Reading a Modelled Interface: A Minibinder Against a DUF6879 Domain-Containing Protein

The target was a DUF6879 domain-containing protein from Actinomycetes, and the binder was a minibinder of 71 residues.

Target sequence: MESISPEQRSALLWAGRPFLKLELRDSYAIDDALFDAWRRGDDRAVADSMAPWLKQVETVKAAGLRLRRVRVVSEPLSQYQRTLFDISHFGVDAGEELRWLPRRLVSGLPLPGNDTFVMDDLVMFNVHGGNDEQVEIQLDRDPDLVEFCRNAFESAWDLATPHHEYKPA

Starting binder sequence: MDYDNLEIEEFIEELDVDDYTVYVFTDKDGNTLFVYVDKDDPDDATPLVRPKGSEFMYFVDVDWKEILENR

The predicted pose of the binder on its target:
């Protein structure tokens, strides 16, 4: 387990690598141009903010690979997660497989303690402080930890509801 | 927003990422520029900006050759 910079994580994520993403929080303390554009109804700015992510999804799909994401959420949705729910059609239409998992369904599920990216040969964890700010990014290549996180993701995936079928109140 | 007019402040690092050499810069506003240069073709590069506080990156139309030359 080692700490890495945001730049190292970003560079690994964009390089056209497939990944599984497990997201465990109801909110994140971020100053995000995407959310600002969404709040003011600026559809073009929203699309521009998402363009790099959508190209990554397209590249992975064109290679015959998958990007899968599970968002573990409390219900009713936080304002943060309601916003993500409302904009997720962009990524799903581009080929991202997104599922939603209400927290009431995970009480007995063995999950990692932090938000997790799982790749073929590594995991990355996003560690947050008590005020929802990201405070550390961890990387680990231990095959046993990678396998644990992959199995945890698959268990969550099997319980989760596909985006098009999920009907939050 | 439009990030085509980044005022580069500092060259941060060079990363070895699969088939790319990735050059990382900051601008004066705290945004991060990533220049992905193909290891087999130094004229083939993709510049992206990660706005301050964002997990997402934008394609940008910047003179990445000049930026690399002046690092």
């Amino acid at each position: 387990m080692e700490s890495i910079s945001p730049e190292q994580r970003s560079a690994l994520l964009w390089a056209g690598r497939p990944f599984l993403k497990l997201e465990l929080r109801d909110s994140y303390a971020i100053d995000d141009a995407l959310f600002d554009a969404w709040r003011r109804g600026d559809d073009r700015a929203v699309a521009d903010s998402m363009a790099p992510w959508l190209k990554q999804v397209e590249t992975v799909k064109a290679a015959g690979l998958r990007l899968r994401r599970v968002r573990v959420v409390s219900e009713p949705l936080s304002q943060y997660q309601r916003t993500l729910f409302d904009i997720s059609h962009f990524g799903v239409d581009a080929g991202e497989e997104l599922r939603w998992l209400p927290r009431r369904l995970v009480s007995g599920l063995p999950l990692p303690g932090n938000d997790t990216f799982v790749m073929d040969d590594l995991v990355m964890f996003n560690v947050h402080g008590g005020n929802d700010e990201q405070v550390e990014i961890q990387l680990d290549r231990d095959p046993d930890l990678v396998e644990f996180c992959r199995n945890a993701f698959e268990s969550a995936w099997d319980l989760a509801t596909p985006h098009h079928e999920y009907k939050p109140a | 927003m439009d990030y085509d007019n980044l005022e580069i402040e500092e060259f941060i690092e060079e990363l070895d990422v699969d088939d790319y050499t990735v050059y990382v810069f900051t601008d004066k506003d705290g945004n991060t520029l990533f220049v992905y240069v193909d290891k087999d073709d130094p004229d083939d590069a993709t510049p992206l900006v990660r706005p301050k506080g964002s997990e997402f990156m934008y394609f940008v139309d910047v003179d990445w050759k000049e930026i690399l030359e002046n690092r």

Every structure and every effect described here was computed by a structural model, so all of it is plausible but none of it has been tested in the laboratory.

The first candidate carried a single mutation, F56S, in a loop of the binder. Predicted binding was stronger than for the starting design, and this candidate became the current lead. In the starting model, the binder's F56 lay against L34 and W53 of the target. The new S56 sat instead beside target P52 and Q56, and formed a hydrogen bond with that glutamine. Elsewhere, the binder's Y20 picked up a contact with target A15. A small polar side chain probably suited this spot because it could pair with the polar glutamine, which a phenylalanine side chain cannot do by hydrogen bonding.

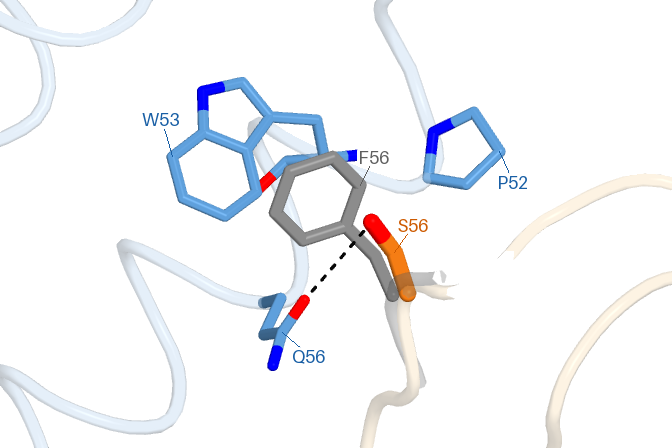
F56S, with the old side chain in gray, the new one in orange and target residues P52, W53 and Q56 in blue; the old binder is laid onto the new pose. Only one of the repeated predictions is pictured each time, with dashes for its possible hydrogen bonds; the description keeps to bonds found in a majority of the models.

The second candidate brought three loop mutations together: P51L, E55R and M57Y. It came with a large predicted loss, and the current lead stayed in place. In the lead, the binder's P51 touched target P52, E55 formed a salt bridge with target R9, and M57 nestled against target S10 and W14. With all three replaced, the model could not settle on a placement it trusted, so no new contacts can be read. One likely contributor was E55R, which would set a positive charge near the positive R9, though the three mutations were never separated here.

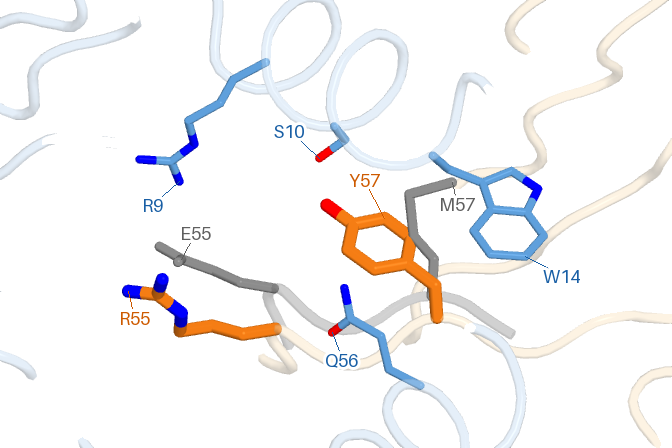
E55R and M57Y, with the variant laid onto the earlier design's pose and target residues R9, S10, W14 and Q56 drawn.

Next came another set of three: V17I and Y36F, both on strands of the binder, and Y58F in the loop. This time computed binding went up by a wide margin, and the candidate became the current lead. I17 kept its predecessor's contacts with target A11 and L12. F58 likewise kept those with target P52 and K55. At position 36 there was a real trade: the tyrosine side chain had made hydrogen bonds to the backbone of target S10 and A11, and the phenylalanine gave those up, along with a contact to A15, while still resting on A11 and W14. A salt bridge from the binder's D18 to target R17 also disappeared, and F59 gained a hydrogen bond from its own backbone to target T59. Perhaps the more greasy surface outweighed the lost polar contacts, but the gain belongs to the set, not to any one member.

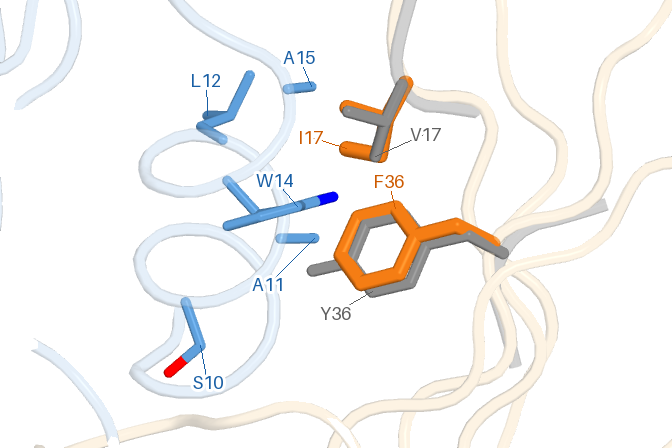
V17I and Y36F, with target residues S10, A11, L12, W14 and A15 drawn.

The fourth candidate changed one strand residue, I12L. Predicted binding was essentially unchanged, so the lead was kept. Neither the isoleucine nor the leucine had a lasting contact with the target. The two side chains are also the same size and equally nonpolar, so a flat result was no surprise.

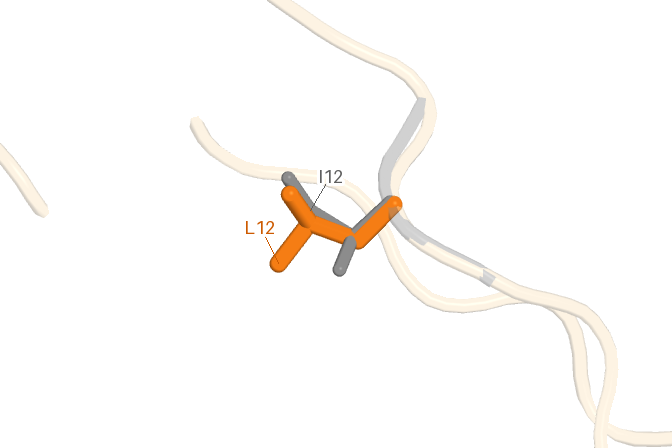
I12L, where no target residue is close enough to be drawn.

Then came E55D, a mutation in the loop that faces target R9. Computed binding held level, and again the lead did not change. Both the glutamate and the shorter aspartate formed a salt bridge with R9. The negative charge seems to matter more here than the exact length of the side chain that carries it.

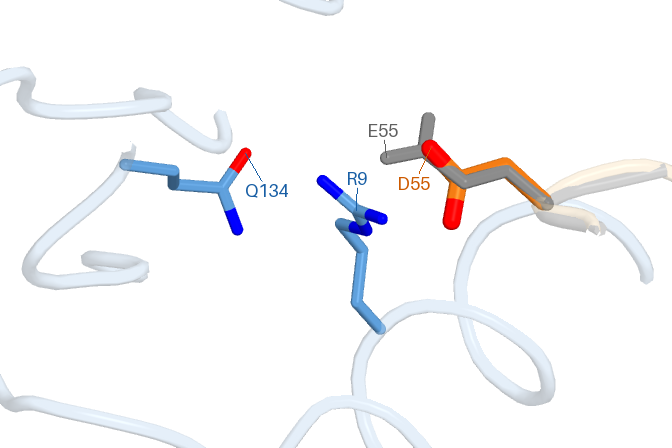
E55D, with target residues R9 and Q134 drawn.

The next candidate combined D18W in a loop, Y20W on a strand and M57A in the later loop. It suffered a large predicted loss and was set aside. Before the change, the binder's D18 formed a salt bridge with target R141, Y20 touched A15, and M57 contacted S10 and W14 while its backbone made a hydrogen bond to Q56. Afterwards the model gave no placement worth reading. Replacing D18 with tryptophan removed the negative partner of R141, which may have contributed, but the share of each mutation remains unknown.

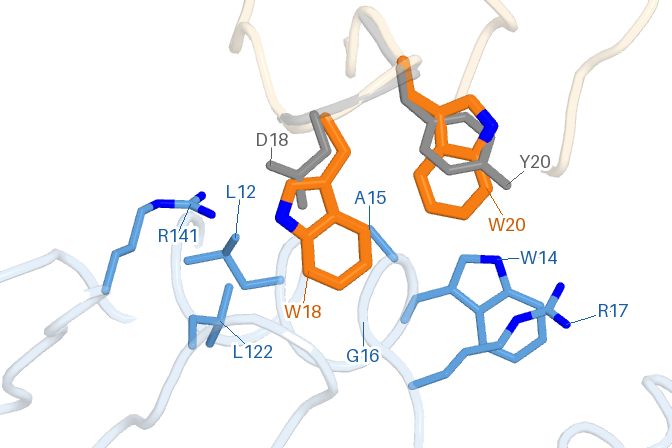
D18W and Y20W, with the variant laid onto the earlier design's pose and target residues L12, W14, A15, G16, R17, L122 and R141 drawn.

L48K on a strand was then joined by M57N and F58M in the loop. Predicted binding was far weaker, leaving the lead untouched. The binder had shifted on the target. K48 still reached W14, as L48 had, but N57 only grazed target L13, W53 and Q56, and M58 had moved from P52 and K55 to W53. Contacts from the binder's P51 and S56 to P52 were lost, as was the salt bridge between E55 and R9. D18 found a new salt bridge with target R17, evidently not enough to compensate. Polar or charged replacements in a largely nonpolar patch may have loosened the fit, though the set cannot say which one mattered most.

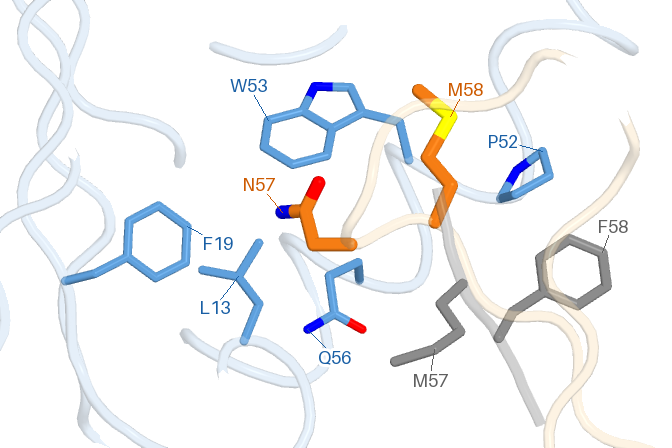
M57N and F58M, with the old binder laid onto the new pose and target residues L13, F19, P52, W53 and Q56 drawn.

T32I followed, a single mutation on a strand. Computed binding neither rose nor fell to any meaningful degree, and the lead stood. Neither threonine nor isoleucine had a steady contact with the target, so trading a polar side chain for a greasy one there had little at the interface to act upon.

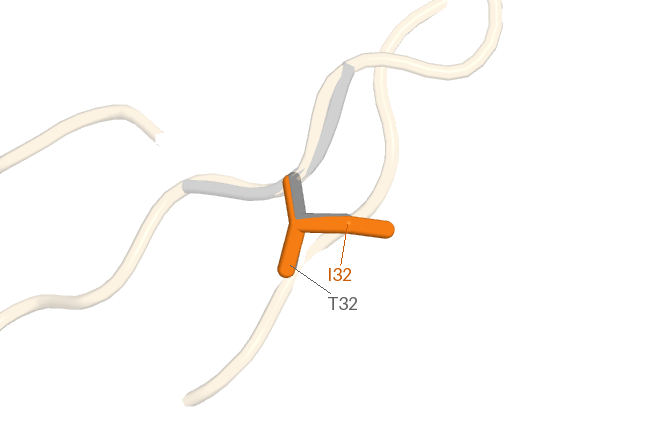
T32I, where no target residue is close enough to be drawn.

After that, P51R was tried alone in the loop. The result was a large predicted loss, so the lead was retained. P51 had rested against target P52, whereas R51 held no steady contact with the target at all. The binder also shifted, losing the salt bridge between D18 and target R141 and the contacts of S56 with target P52 and Q56. A long, charged arginine was probably a poor substitute for a compact, nonpolar proline in this place.

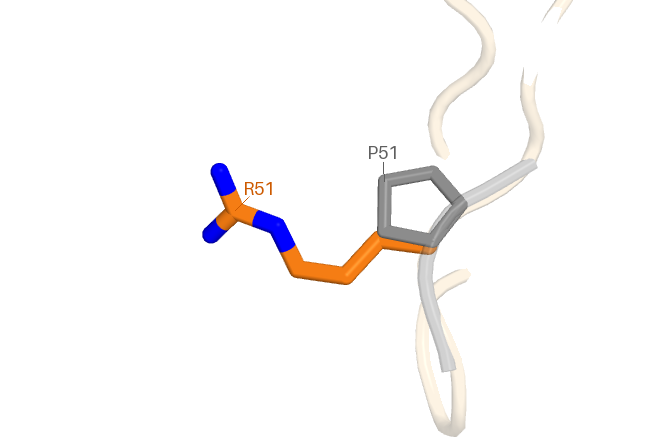
P51R, with the old binder laid onto the new pose; no target residue is close enough to be drawn.

The next candidate, F59M, altered the loop residue beside target W14. Predicted binding was weaker, and the lead remained. M59 still touched both W14 and T59, but the hydrogen bond from the residue's backbone to T59 was gone. The binder's S56 gained a contact with W53 and a hydrogen bond to Q56, without rescuing the prediction. Methionine is nonpolar but lacks an aromatic ring, which may be part of what this position needs.

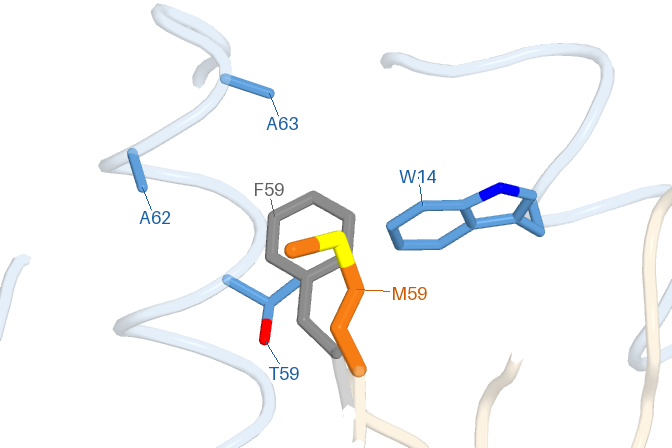
F59M, with target residues W14, T59, A62 and A63 drawn.

The same position was tested again with F59N. Here too came a predicted loss, similar in size to that of the methionine, and the lead was not replaced. N59 made only a faint contact with W14 and lost both the side-chain contact and the backbone hydrogen bond to T59. The binder's V22 also let go of target A11. New polar links appeared, from D18 to target R17 and from S56 to target Q56, yet they did not make up the difference. Asparagine is small and polar, so it likely offered W14 too little nonpolar surface.

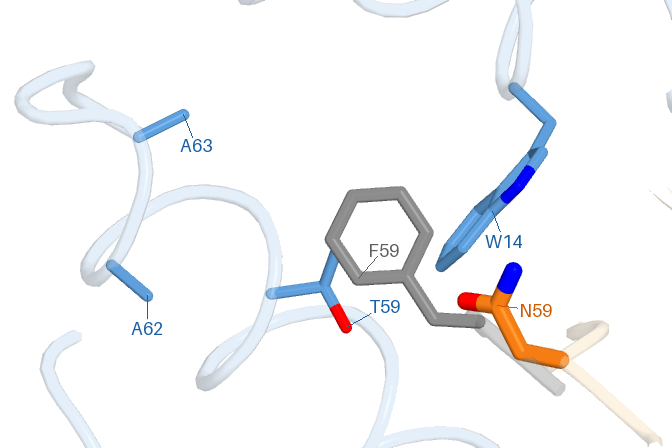
F59N, with target residues W14, T59, A62 and A63 drawn.

L48A then shortened a strand residue that also faces W14. Computed binding went down, and the lead carried on. L48 had lain firmly against W14, while A48 hardly reached it. F59 lost its backbone hydrogen bond to T59, although D18 and S56 gained polar links to target R17 and Q56. The simplest reading is one of size: alanine was too small to cover the tryptophan.

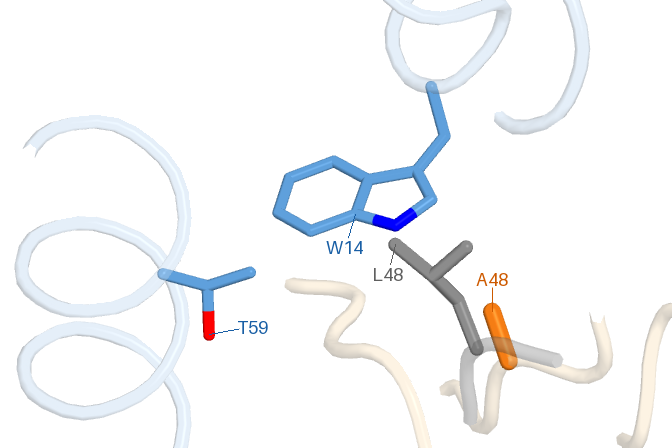
L48A, with target residues W14 and T59 drawn.

Another set of three came next: I17V, M57I and F59Y. Predicted binding was far weaker, and the lead was kept. The binder landed on a different part of the target. V17 now touched A47, I57 met W38 and M50, and Y59 brushed H89 and F90, so the usual contacts with A11, L12, S10, W14 and T59 were all missing. Valine had occupied position 17 in the starting design without such a displacement, but the contacts do not explain which mutation, or which combination, drove the move.

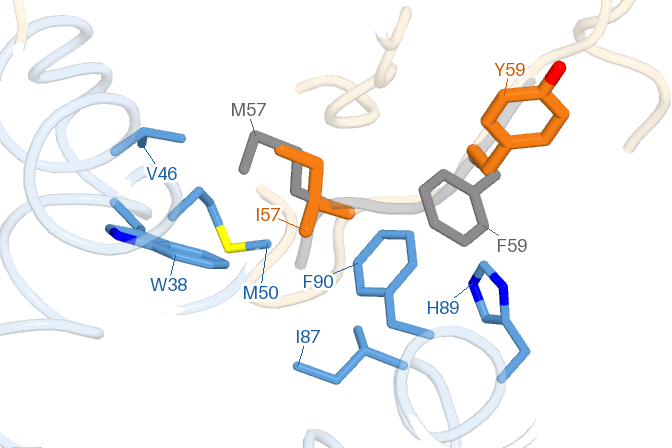
M57I and F59Y, with the old binder laid onto the new pose and target residues W38, V46, M50, I87, H89 and F90 drawn.

R50N changed a charged residue on a strand. It brought a predicted loss, so the lead held its place. The side chain of R50 had formed a hydrogen bond to the backbone of target P6, a salt bridge with E7 and a hydrogen bond to S10. N50 kept no steady contact with the target. Asparagine is shorter and uncharged, so it could not replace the salt bridge.

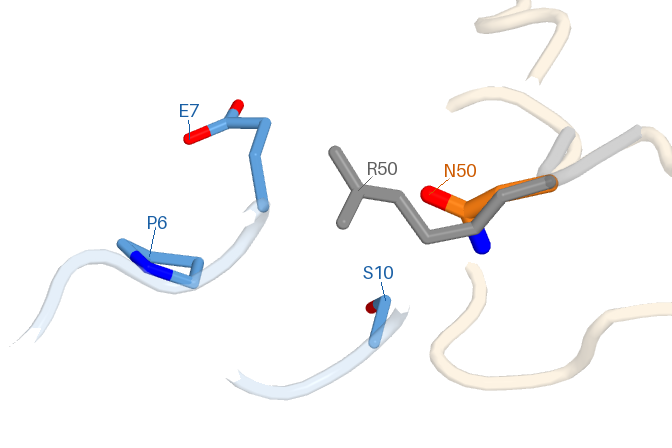
R50N, with target residues P6, E7 and S10 drawn.

F34W enlarged an aromatic residue on a strand. The predicted loss was large, and the lead was unchanged. W34 actually kept the contacts with target E7 and S10 and added one with A11. Around it, however, L15 lost Q8, V22 lost A11, and R50 lost its hydrogen bond to the backbone of P6. The bulkier ring system probably crowded its neighbors, so one more contact came at the cost of three.

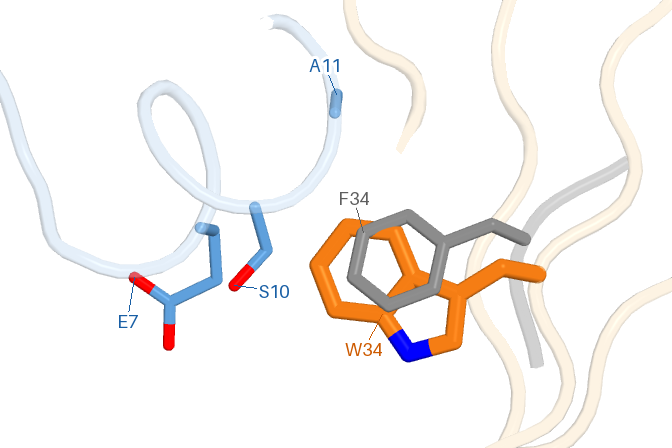
F34W, with target residues E7, S10 and A11 drawn.

The last candidate went the other way at the same position, with F34G. Again computed binding dropped sharply, and the lead was not displaced. F34 had covered target E7 and S10, but with glycine the model no longer offered a dependable placement. Glycine has no side chain to fill that space, which probably left a gap.

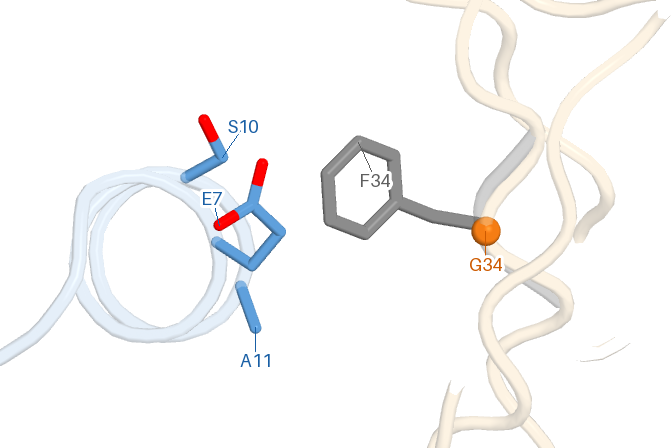
F34G, with the variant laid onto the earlier design's pose and target residues E7, S10 and A11 drawn.

The overall best was therefore the candidate from the third trial, carrying F56S, V17I, Y36F and Y58F, with predicted binding far stronger than that of the starting design.

Final binder sequence: MDYDNLEIEEFIEELDIDDYTVYVFTDKDGNTLFVFVDKDDPDDATPLVRPKGSESMFFVDVDWKEILENR

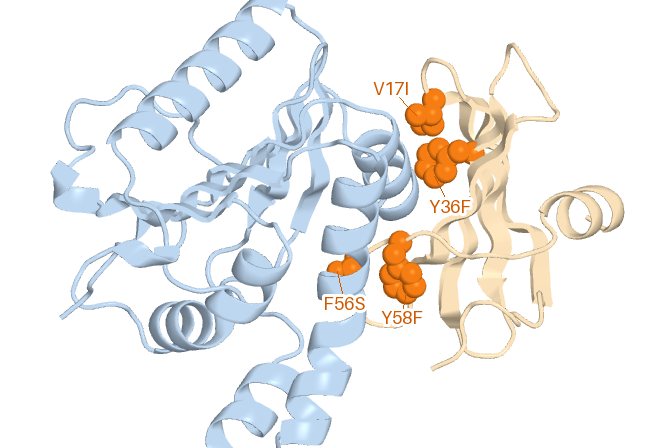
The whole final complex, with the target in pale blue, the binder in pale orange and the side chains that differ from the start as orange spheres.

What does this target want from a binder? The predictions favor a nonpolar surface over target A11, L12 and W14, framed by well-placed charges. Position 34 calls for phenylalanine, since both a larger and a missing side chain were predicted to be much worse. Position 48 needs more bulk than alanine, and leucine served well. Position 59 favors phenylalanine over methionine or asparagine; tyrosine was seen only in a set that moved away. Isoleucine at 17 and phenylalanine at 36 and 58 belong to the best set, but their separate merits are unresolved.

Among the polar positions, R50 should stay to engage P6, E7 and S10, and position 55 should stay acidic, as glutamate or aspartate, to face R9. Serine is favored over phenylalanine at 56, and proline over arginine at 51. D18, Y20 and M57 make useful-looking contacts, but they were changed only in combinations, so caution is wiser than a firm rule. Positions 12 and 32 tolerated the swaps tried and offer little leverage. Above all, the predictions advise against trimming the side chains that cover W14, overfilling the space at 34, or giving up the charge at 50 for a few new polar contacts elsewhere.